Shaping a nanobody against an EthD family reductase

The target is an EthD family reductase from Pseudomonadota, possibly a single domain of the full protein. Its binding site combines a helical stretch, rich in small side chains, with neighbouring beta strands.

The target sequence is: MIRITGTYVWREGARFDHETYEREHMALTRELLTPLGLTRLEAERFLHPKGPRAGEPVAATNAYFASLEQAQAALAQAGAQLAAHVAQYTDLQPQLRLSQLTSIA

The binder is a nanobody, which starts as: EVQLVESGGGLVQPGGSLTLSCAASGSIGIILVMAWYRQAPGKKRELVAGIAATGSAKYMDSVKGRFTISRDNAKNSVYLQMNSLRAEDTAVYYCAAWVNRGGWIDGYWGQGTLVTVSS

Folding the sequences together gives this model.
Amino acid sequence: MIRITGTYVWREGARFDHETYEREHMALTRELLTPLGLTRLEAERFLHPKGPRAGEPVAATNAYFASLEQAQAALAQAGAQLAAHVAQYTDLQPQLRLSQLTSIA
Amino acid sequence: EVQLVESGGGLVQPGGSLTLSCAASGSIGIILVMAWYRQAPGKKRELVAGIAATGSAKYMDSVKGRFTISRDNAKNSVYLQMNSLRAEDTAVYYCAAWVNRGGWIDGYWGQGTLVTVSS
């Protein structure tokens, strides 16, 4: 199983609209990636009772694929449109990671 | 930093052919995907074709059978052979690359090359 994770890291003076991210960006992500082999999609909201400090994560998207080829196709076919939508909810840039998962339990 | 440089655009008659080229340079890492996008005036940028490091390629429906994407991994380059060109293929064509550097993915774009299909 392959996972692409996009993590938003707080910067002093940034904005992040969690409601638009969770509702509109996740809906767009599911719409574009489901035909490309998306098997699971998660949005994380990191808990900061006193507000985030610079360098702390505030949100992350986890997108799951059965194969590396499907994850690569998702980047090629949907990546630009998804990246363009980011400005609707934040002035942060997501840090993207690619990993292979092995289920242990 | 990665730089992408496109070339090969120009004016061509309907039914003609062009080959677009894009070369990546800089601190490249491993290029997972290279792709061609296009943007016509007043329209959204759209994927034309993408190619994985394995050589696996995907195309938008309107270009299947007319366009061929290929890559030369040794030269960090991607090519788009465009045959049977039509007026609706007129657009600025952009090269894009998604690279993996130490488990991190970064996306890069070229400046674009204009393709005009006109009588």
């Amino acid at each position: 199983m392959i996972r692409i994770t996009g993590t938003y890291v707080w910067r002093e003076g940034a904005r992040f609209d969690h409601e638009t991210y969770e509702r509109e960006h996740m809906a767009l992500t599911r719409e574009l990636l489901t035909p490309l082999g998306l098997t699971r999609l998660e949005a994380e909201r990191f808990l900061h009772p006193k507000g985030p400090r610079a360098g702390e994560p505030v949100a992350a998207t986890n997108a799951y694929f059965a194969s590396l080829e499907q994850a690569q196709a998702a980047l090629a076919q949907a990546g630009a449109q998804l990246a363009a939508h980011v400005a609707q909810y934040t002035d942060l840039q997501p840090q993207l990671r690619l990993s292979q998962l092995t289920s242990i339990a | 930093e990665v730089q992408l440089v496109e070339s090969g655009g120009g004016l061509v008659q309907p039914g003609g052919s062009l080959t677009l080229s894009c070369a990546a340079s800089g601190s490249i890492g491993i290029i997972l995907v290279m792709a061609w996008y296009r943007q016509a005036p007043g329209k959204k940028r759209e994927l034309v074709a993408g190619i994985a490091a394995t050589g696996s390629a995907k195309y938008m429906d309107s270009v299947k059978g007319r366009f061929t994407i290929s890559r030369d991994n040794a030269k960090n380059s991607v090519y788009l052979q465009m045959n049977s060109l039509r007026a609706e293929d007129t657009a600025v064509y952009y090269c894009a690359a998604w690279v993996n550097r130490g488990g991190w993915i970064d996306g890069y774009w070229g400046q674009g090359t204009l393709v005009t299909v006109s009588s």

Numbering runs sequentially along each chain, with no antibody scheme. All structures and changes in binding here come from computation, not experiment.

In the starting model, the binder's CDR1 and CDR2 loops and several framework residues meet the target's helical stretch between Gln72 and Ala80. Its CDR3 loop touches that stretch too, and pairs backbone to backbone with the target strand at Leu96 and Leu98.

What does Leu32Phe do in CDR1? Predicted binding stays about the same, so the starting design is kept. Like leucine, phenylalanine touches target Leu98 and hydrogen bonds to Gln72 through its backbone. It also rests against Leu68, Gln72 and Leu75, but the wider contact brings no clear benefit.

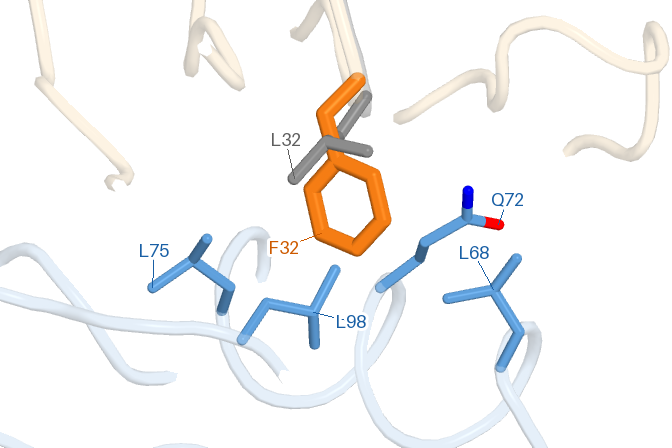
Leu32Phe beside target Leu68, Gln72, Leu75 and Leu98, with the old side chain gray, the new one orange and target residues blue. Only one of the repeated predictions is pictured each time, with dashes for its possible hydrogen bonds; a bond that most other predictions lack is treated as absent in the text.

How about Lys58Tyr + Ile105Leu, in CDR2 and CDR3? The pair is predicted to boost binding and becomes the best design so far. Binder position 58 shifts from target Gln77 to Ala73. Position 105 keeps target Leu75 and Leu96 but trades Arg97 and Leu98 for Ile4. Leucine's shape may suit that hydrophobic cluster, though either edit could be responsible.

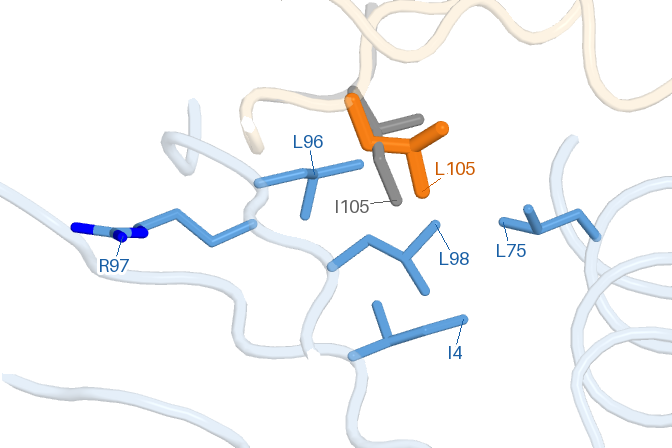
Ile105Leu with target Ile4, Leu75, Leu96, Arg97 and Leu98.

What happens with Gly107Leu in CDR3? It is predicted to strengthen binding and is carried forward. Glycine has no steady contact, whereas leucine reaches target Ala80. Covering that small nonpolar side chain plausibly helps, even as binder Tyr37 loses its hydrogen bond to the backbone of target Ala76.

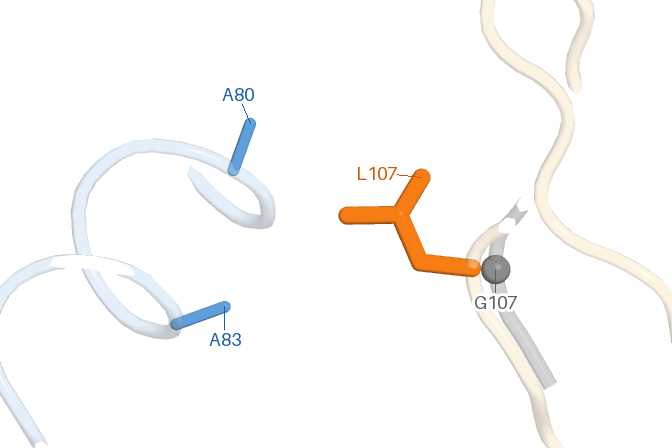
Gly107Leu near target Ala80 and Ala83.

How does Leu105Phe fare? This edit is predicted to weaken binding sharply, so leucine stays. The ring keeps contact with target Leu96 but leaves Ile4 and Leu75 for Leu98, and binder Gly103 loses its backbone pairing with the strand. Phenylalanine may be too bulky to sit where leucine does.

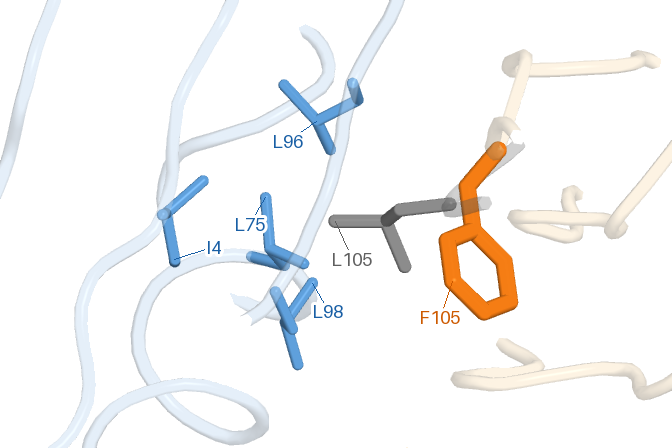
Leu105Phe among target Ile4, Leu75, Leu96 and Leu98.

What of Trp98Leu + Gly103Val, both in CDR3? Together they are predicted to diminish binding greatly, and neither is kept. Beforehand, the binder's tryptophan lies against target Leu75, Gly79 and Leu96, while its glycine pairs with the backbone of target Leu98. The edited binder cannot be placed reliably, so its contacts and each edit's share of the loss are unknown.

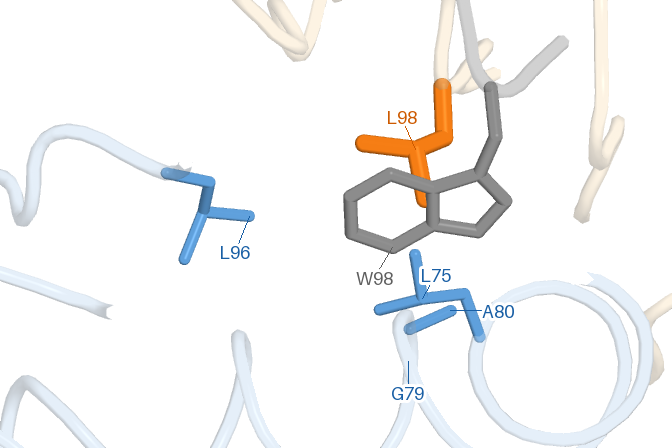
Binder edit Trp98Leu with target Leu75, Gly79, Ala80 and Leu96.

And Val33Tyr + Ser56Tyr, in CDR1 and CDR2? The prediction is much weaker binding, and the pair is dropped. Valine sits against target Gln72 and Ala76, while serine only grazes Glu69. Two large rings might crowd the helix, but the new model is too uncertain to show this.

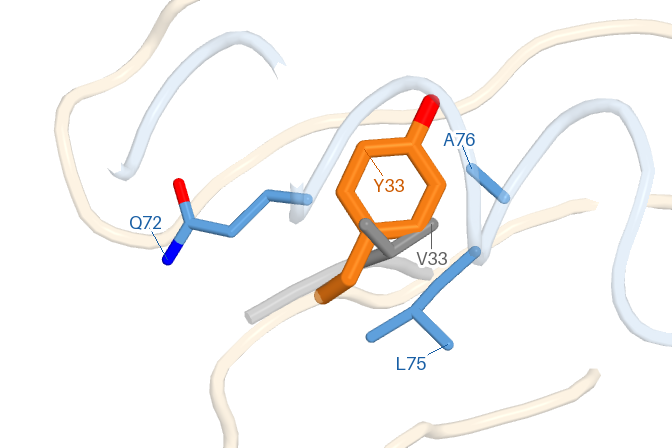
Val33Tyr beside target Gln72, Leu75 and Ala76.

What follows from Ala53Ser in CDR2? It is predicted to boost binding and joins the best design so far. Alanine hardly reaches target Gln72, but serine hydrogen bonds to it, and the backbone of binder Leu32 gains a bond to the same residue. The added hydroxyl appears to give glutamine a polar partner with little extra bulk.

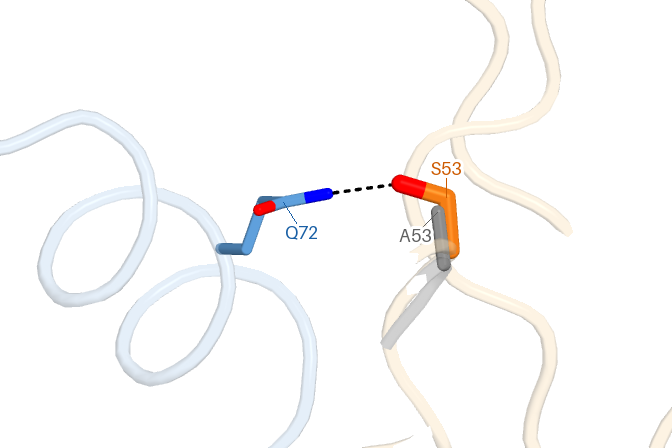
Ala53Ser next to target Gln72.

What about its neighbour, with Ala52Leu? This edit is predicted to strengthen binding and is also retained. Alanine touches target Gln72 alone, while leucine spans Gln72 and Ala73. Binder Ser56 also gains a hydrogen bond to target Glu69, suggesting that CDR2 fits more closely along the helix.

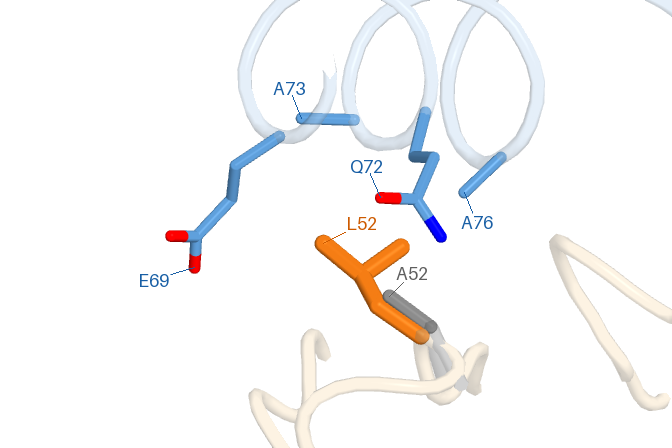
Ala52Leu with target Glu69, Gln72, Ala73 and Ala76.

How does Leu105Trp compare? It is predicted to diminish binding severely and is set aside. The backbone bond to target Leu96 survives, but the side chain exchanges Ile4 and Leu75 for Arg97 and Leu98, and several helix contacts disappear elsewhere. As with phenylalanine, a large ring seems unable to take leucine's place.

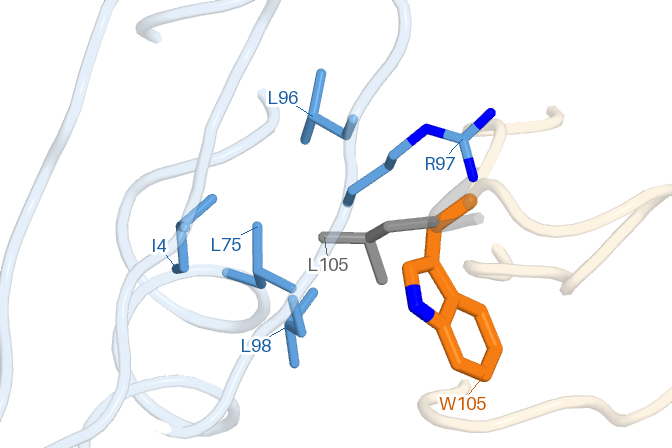
Leu105Trp among target Ile4, Leu75, Leu96, Arg97 and Leu98.

What does Trp98Ile do? Predicted binding weakens greatly, so tryptophan remains. Isoleucine still touches target Leu75, but loses Gly79, Leu96 and the hydrogen bond to the Leu75 backbone. Glycine leaves a shallow spot on a helix, which a broad ring probably covers better than a short, branched side chain.

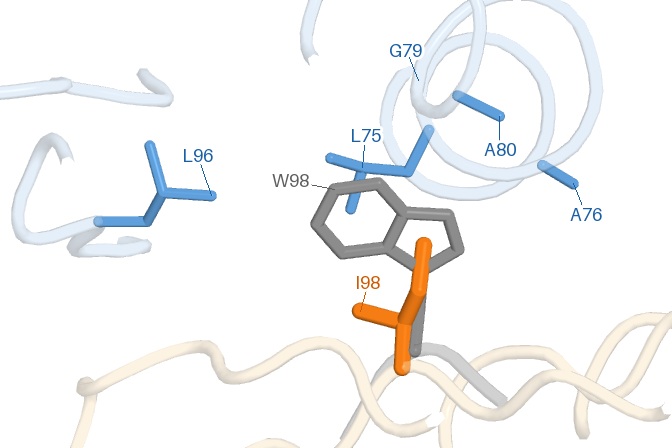
Binder edit Trp98Ile with target Leu75, Ala76, Gly79, Ala80 and Leu96.

Where does Asn100Trp + Leu107Met, in CDR3, lead? The combination is predicted to weaken binding and is not kept. Binder position 100 touches target Leu98 before and after, and position 107 stays on Ala80. The contacts do not explain the loss or single out either edit.

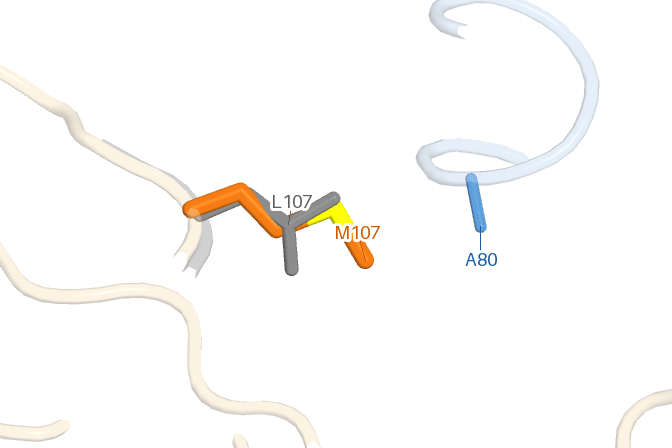
Leu107Met beside target Ala80.

What happens with Trp98His? It is predicted to diminish binding steeply, and tryptophan again stays. Histidine preserves both the contact with target Leu75 and the hydrogen bond to its backbone, yet misses Gly79 and Leu96. Binder Leu107 also comes off target Ala80. The hydrogen bond apparently cannot make up for a smaller ring.

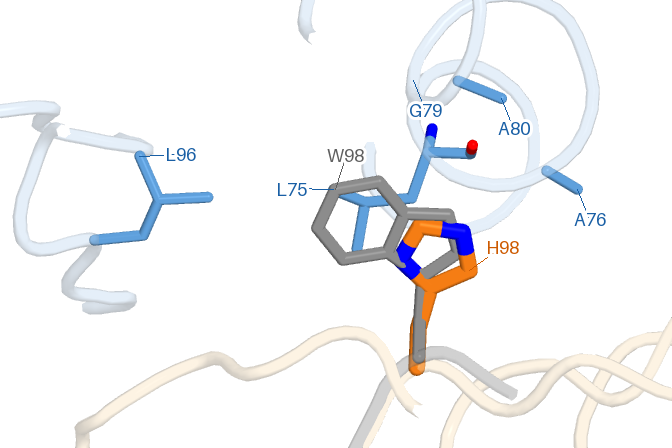
Binder edit Trp98His with target Leu75, Ala76, Gly79, Ala80 and Leu96.

How does Ser56Asn + Tyr58Val fare in CDR2? It leaves predicted binding essentially unchanged, and the best design so far stands. Asparagine hydrogen bonds to target Glu69 just as serine does, while valine keeps Gln77 and gives up Ala73. Both positions may be fairly tolerant, although opposing effects could cancel.

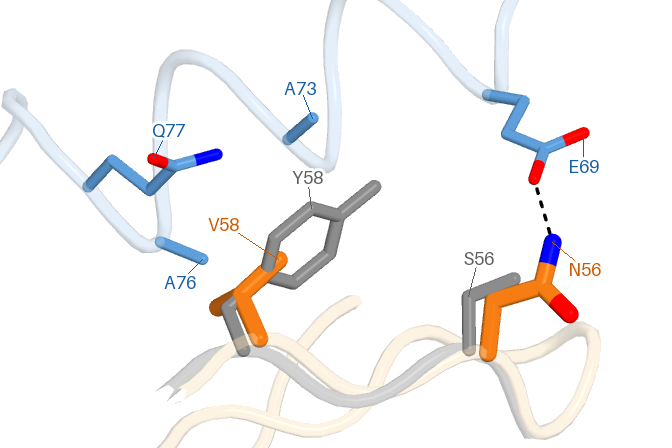
Ser56Asn + Tyr58Val with target Glu69, Ala73, Ala76 and Gln77.

What about Leu32Arg in CDR1? Little change in binding is predicted, so leucine is retained. Arginine still contacts and hydrogen bonds to target Gln72, and it adds Leu98. Elsewhere, binder Ser53 and Gly103 each lose a hydrogen bond and Leu105 slips off target Ile4, so gains and losses may balance.

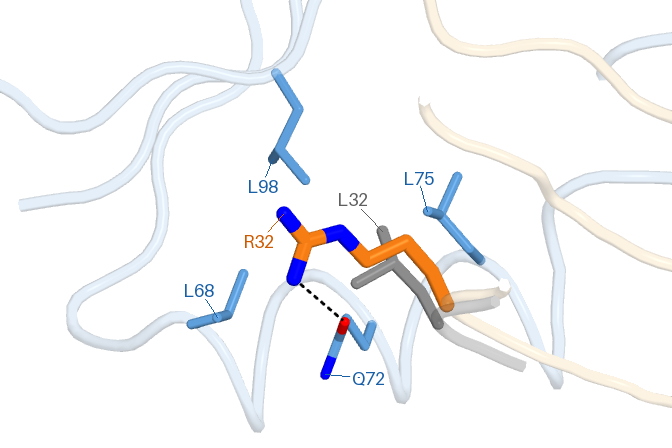
Leu32Arg near target Leu68, Gln72, Leu75 and Leu98.

What comes of Leu105Pro? The edit is predicted to weaken binding greatly and is discarded. Proline has no backbone NH to donate, and the backbone bond with target Leu96 disappears. Its ring touches Leu96, Arg97 and Leu98 but misses Ile4 and Leu75, so the loss probably reflects both strand pairing and side-chain fit.

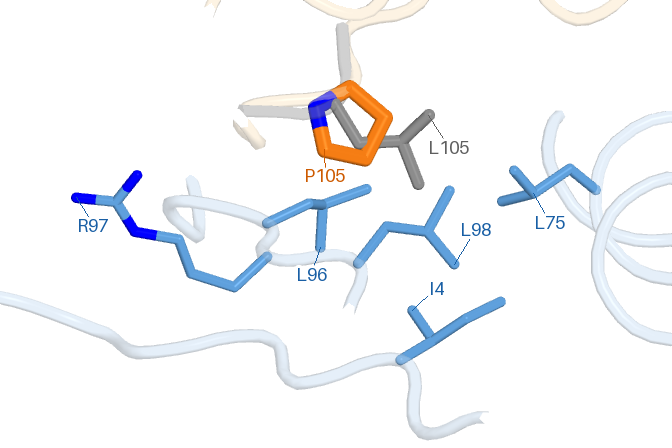
Leu105Pro with target Ile4, Leu75, Leu96, Arg97 and Leu98.

And Trp104Pro, one position earlier? Here predicted binding is far weaker, and the edit is dropped. Proline keeps tryptophan's contact with target Arg97 and adds Gln95, but binder Leu32 loses target Gln72 and binder Leu52 loses Ala73. A constrained backbone or the missing aromatic surface may shift how the whole nanobody sits.

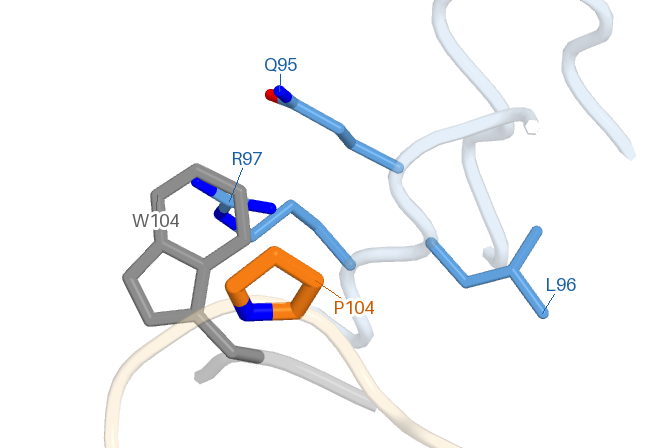
Trp104Pro beside target Gln95, Leu96 and Arg97.

What does Leu52Gly do in CDR2? It is predicted to diminish binding, so leucine stays. Where leucine covers target Gln72 and Ala73, glycine only brushes Gln72, and binder Leu32 loses its hold there too. With both alanine and glycine behind leucine, this position seems to reward a side chain long enough to lie across the helix.

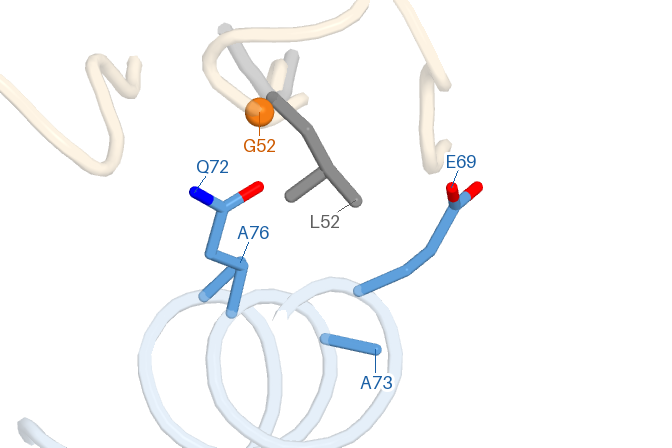
Leu52Gly with target Glu69, Gln72, Ala73 and Ala76.

The best design overall carries Ala52Leu + Ala53Ser + Lys58Tyr + Ile105Leu + Gly107Leu. It is predicted to bind far more strongly than the start, with a confidently modelled interface.

Its sequence is: EVQLVESGGGLVQPGGSLTLSCAASGSIGIILVMAWYRQAPGKKRELVAGILSTGSAYYMDSVKGRFTISRDNAKNSVYLQMNSLRAEDTAVYYCAAWVNRGGWLDLYWGQGTLVTVSS

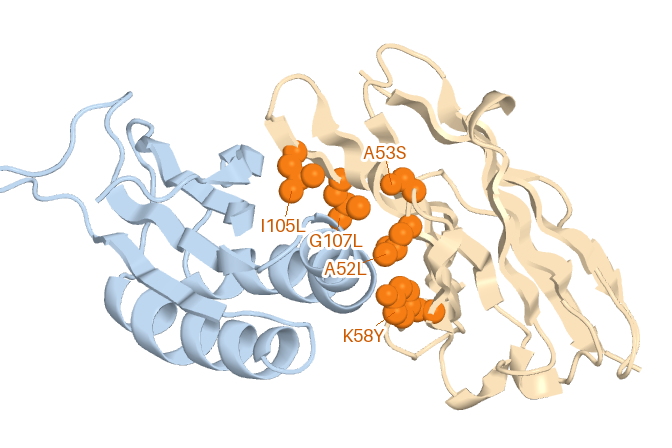
The final complex, with the target pale blue, the binder pale orange and side chains that differ from the start as orange spheres.

For this target, the predictions favor a CDR3 that bridges helix and strand. Binder position 98 does best with tryptophan, which covers target Leu75, Gly79 and Leu96 and hydrogen bonds to the helix backbone. Position 105 suits leucine, which reaches target Ile4 and Leu75 while its backbone, along with that of binder Gly103, pairs with the strand. Tryptophan at 104 rests on target Arg97, and leucine at 107 covers Ala80.

Along the helix, the predictions favor leucine at binder position 52, across target Gln72 and Ala73, and a small hydrogen-bonding side chain at 53 for Gln72. Binder positions 32, 56 and 58 appear more forgiving. The edits to avoid are smaller side chains at 98, aromatic rings at 105, proline at 104 or 105, glycine at 52, and tyrosines at 33 and 56 together.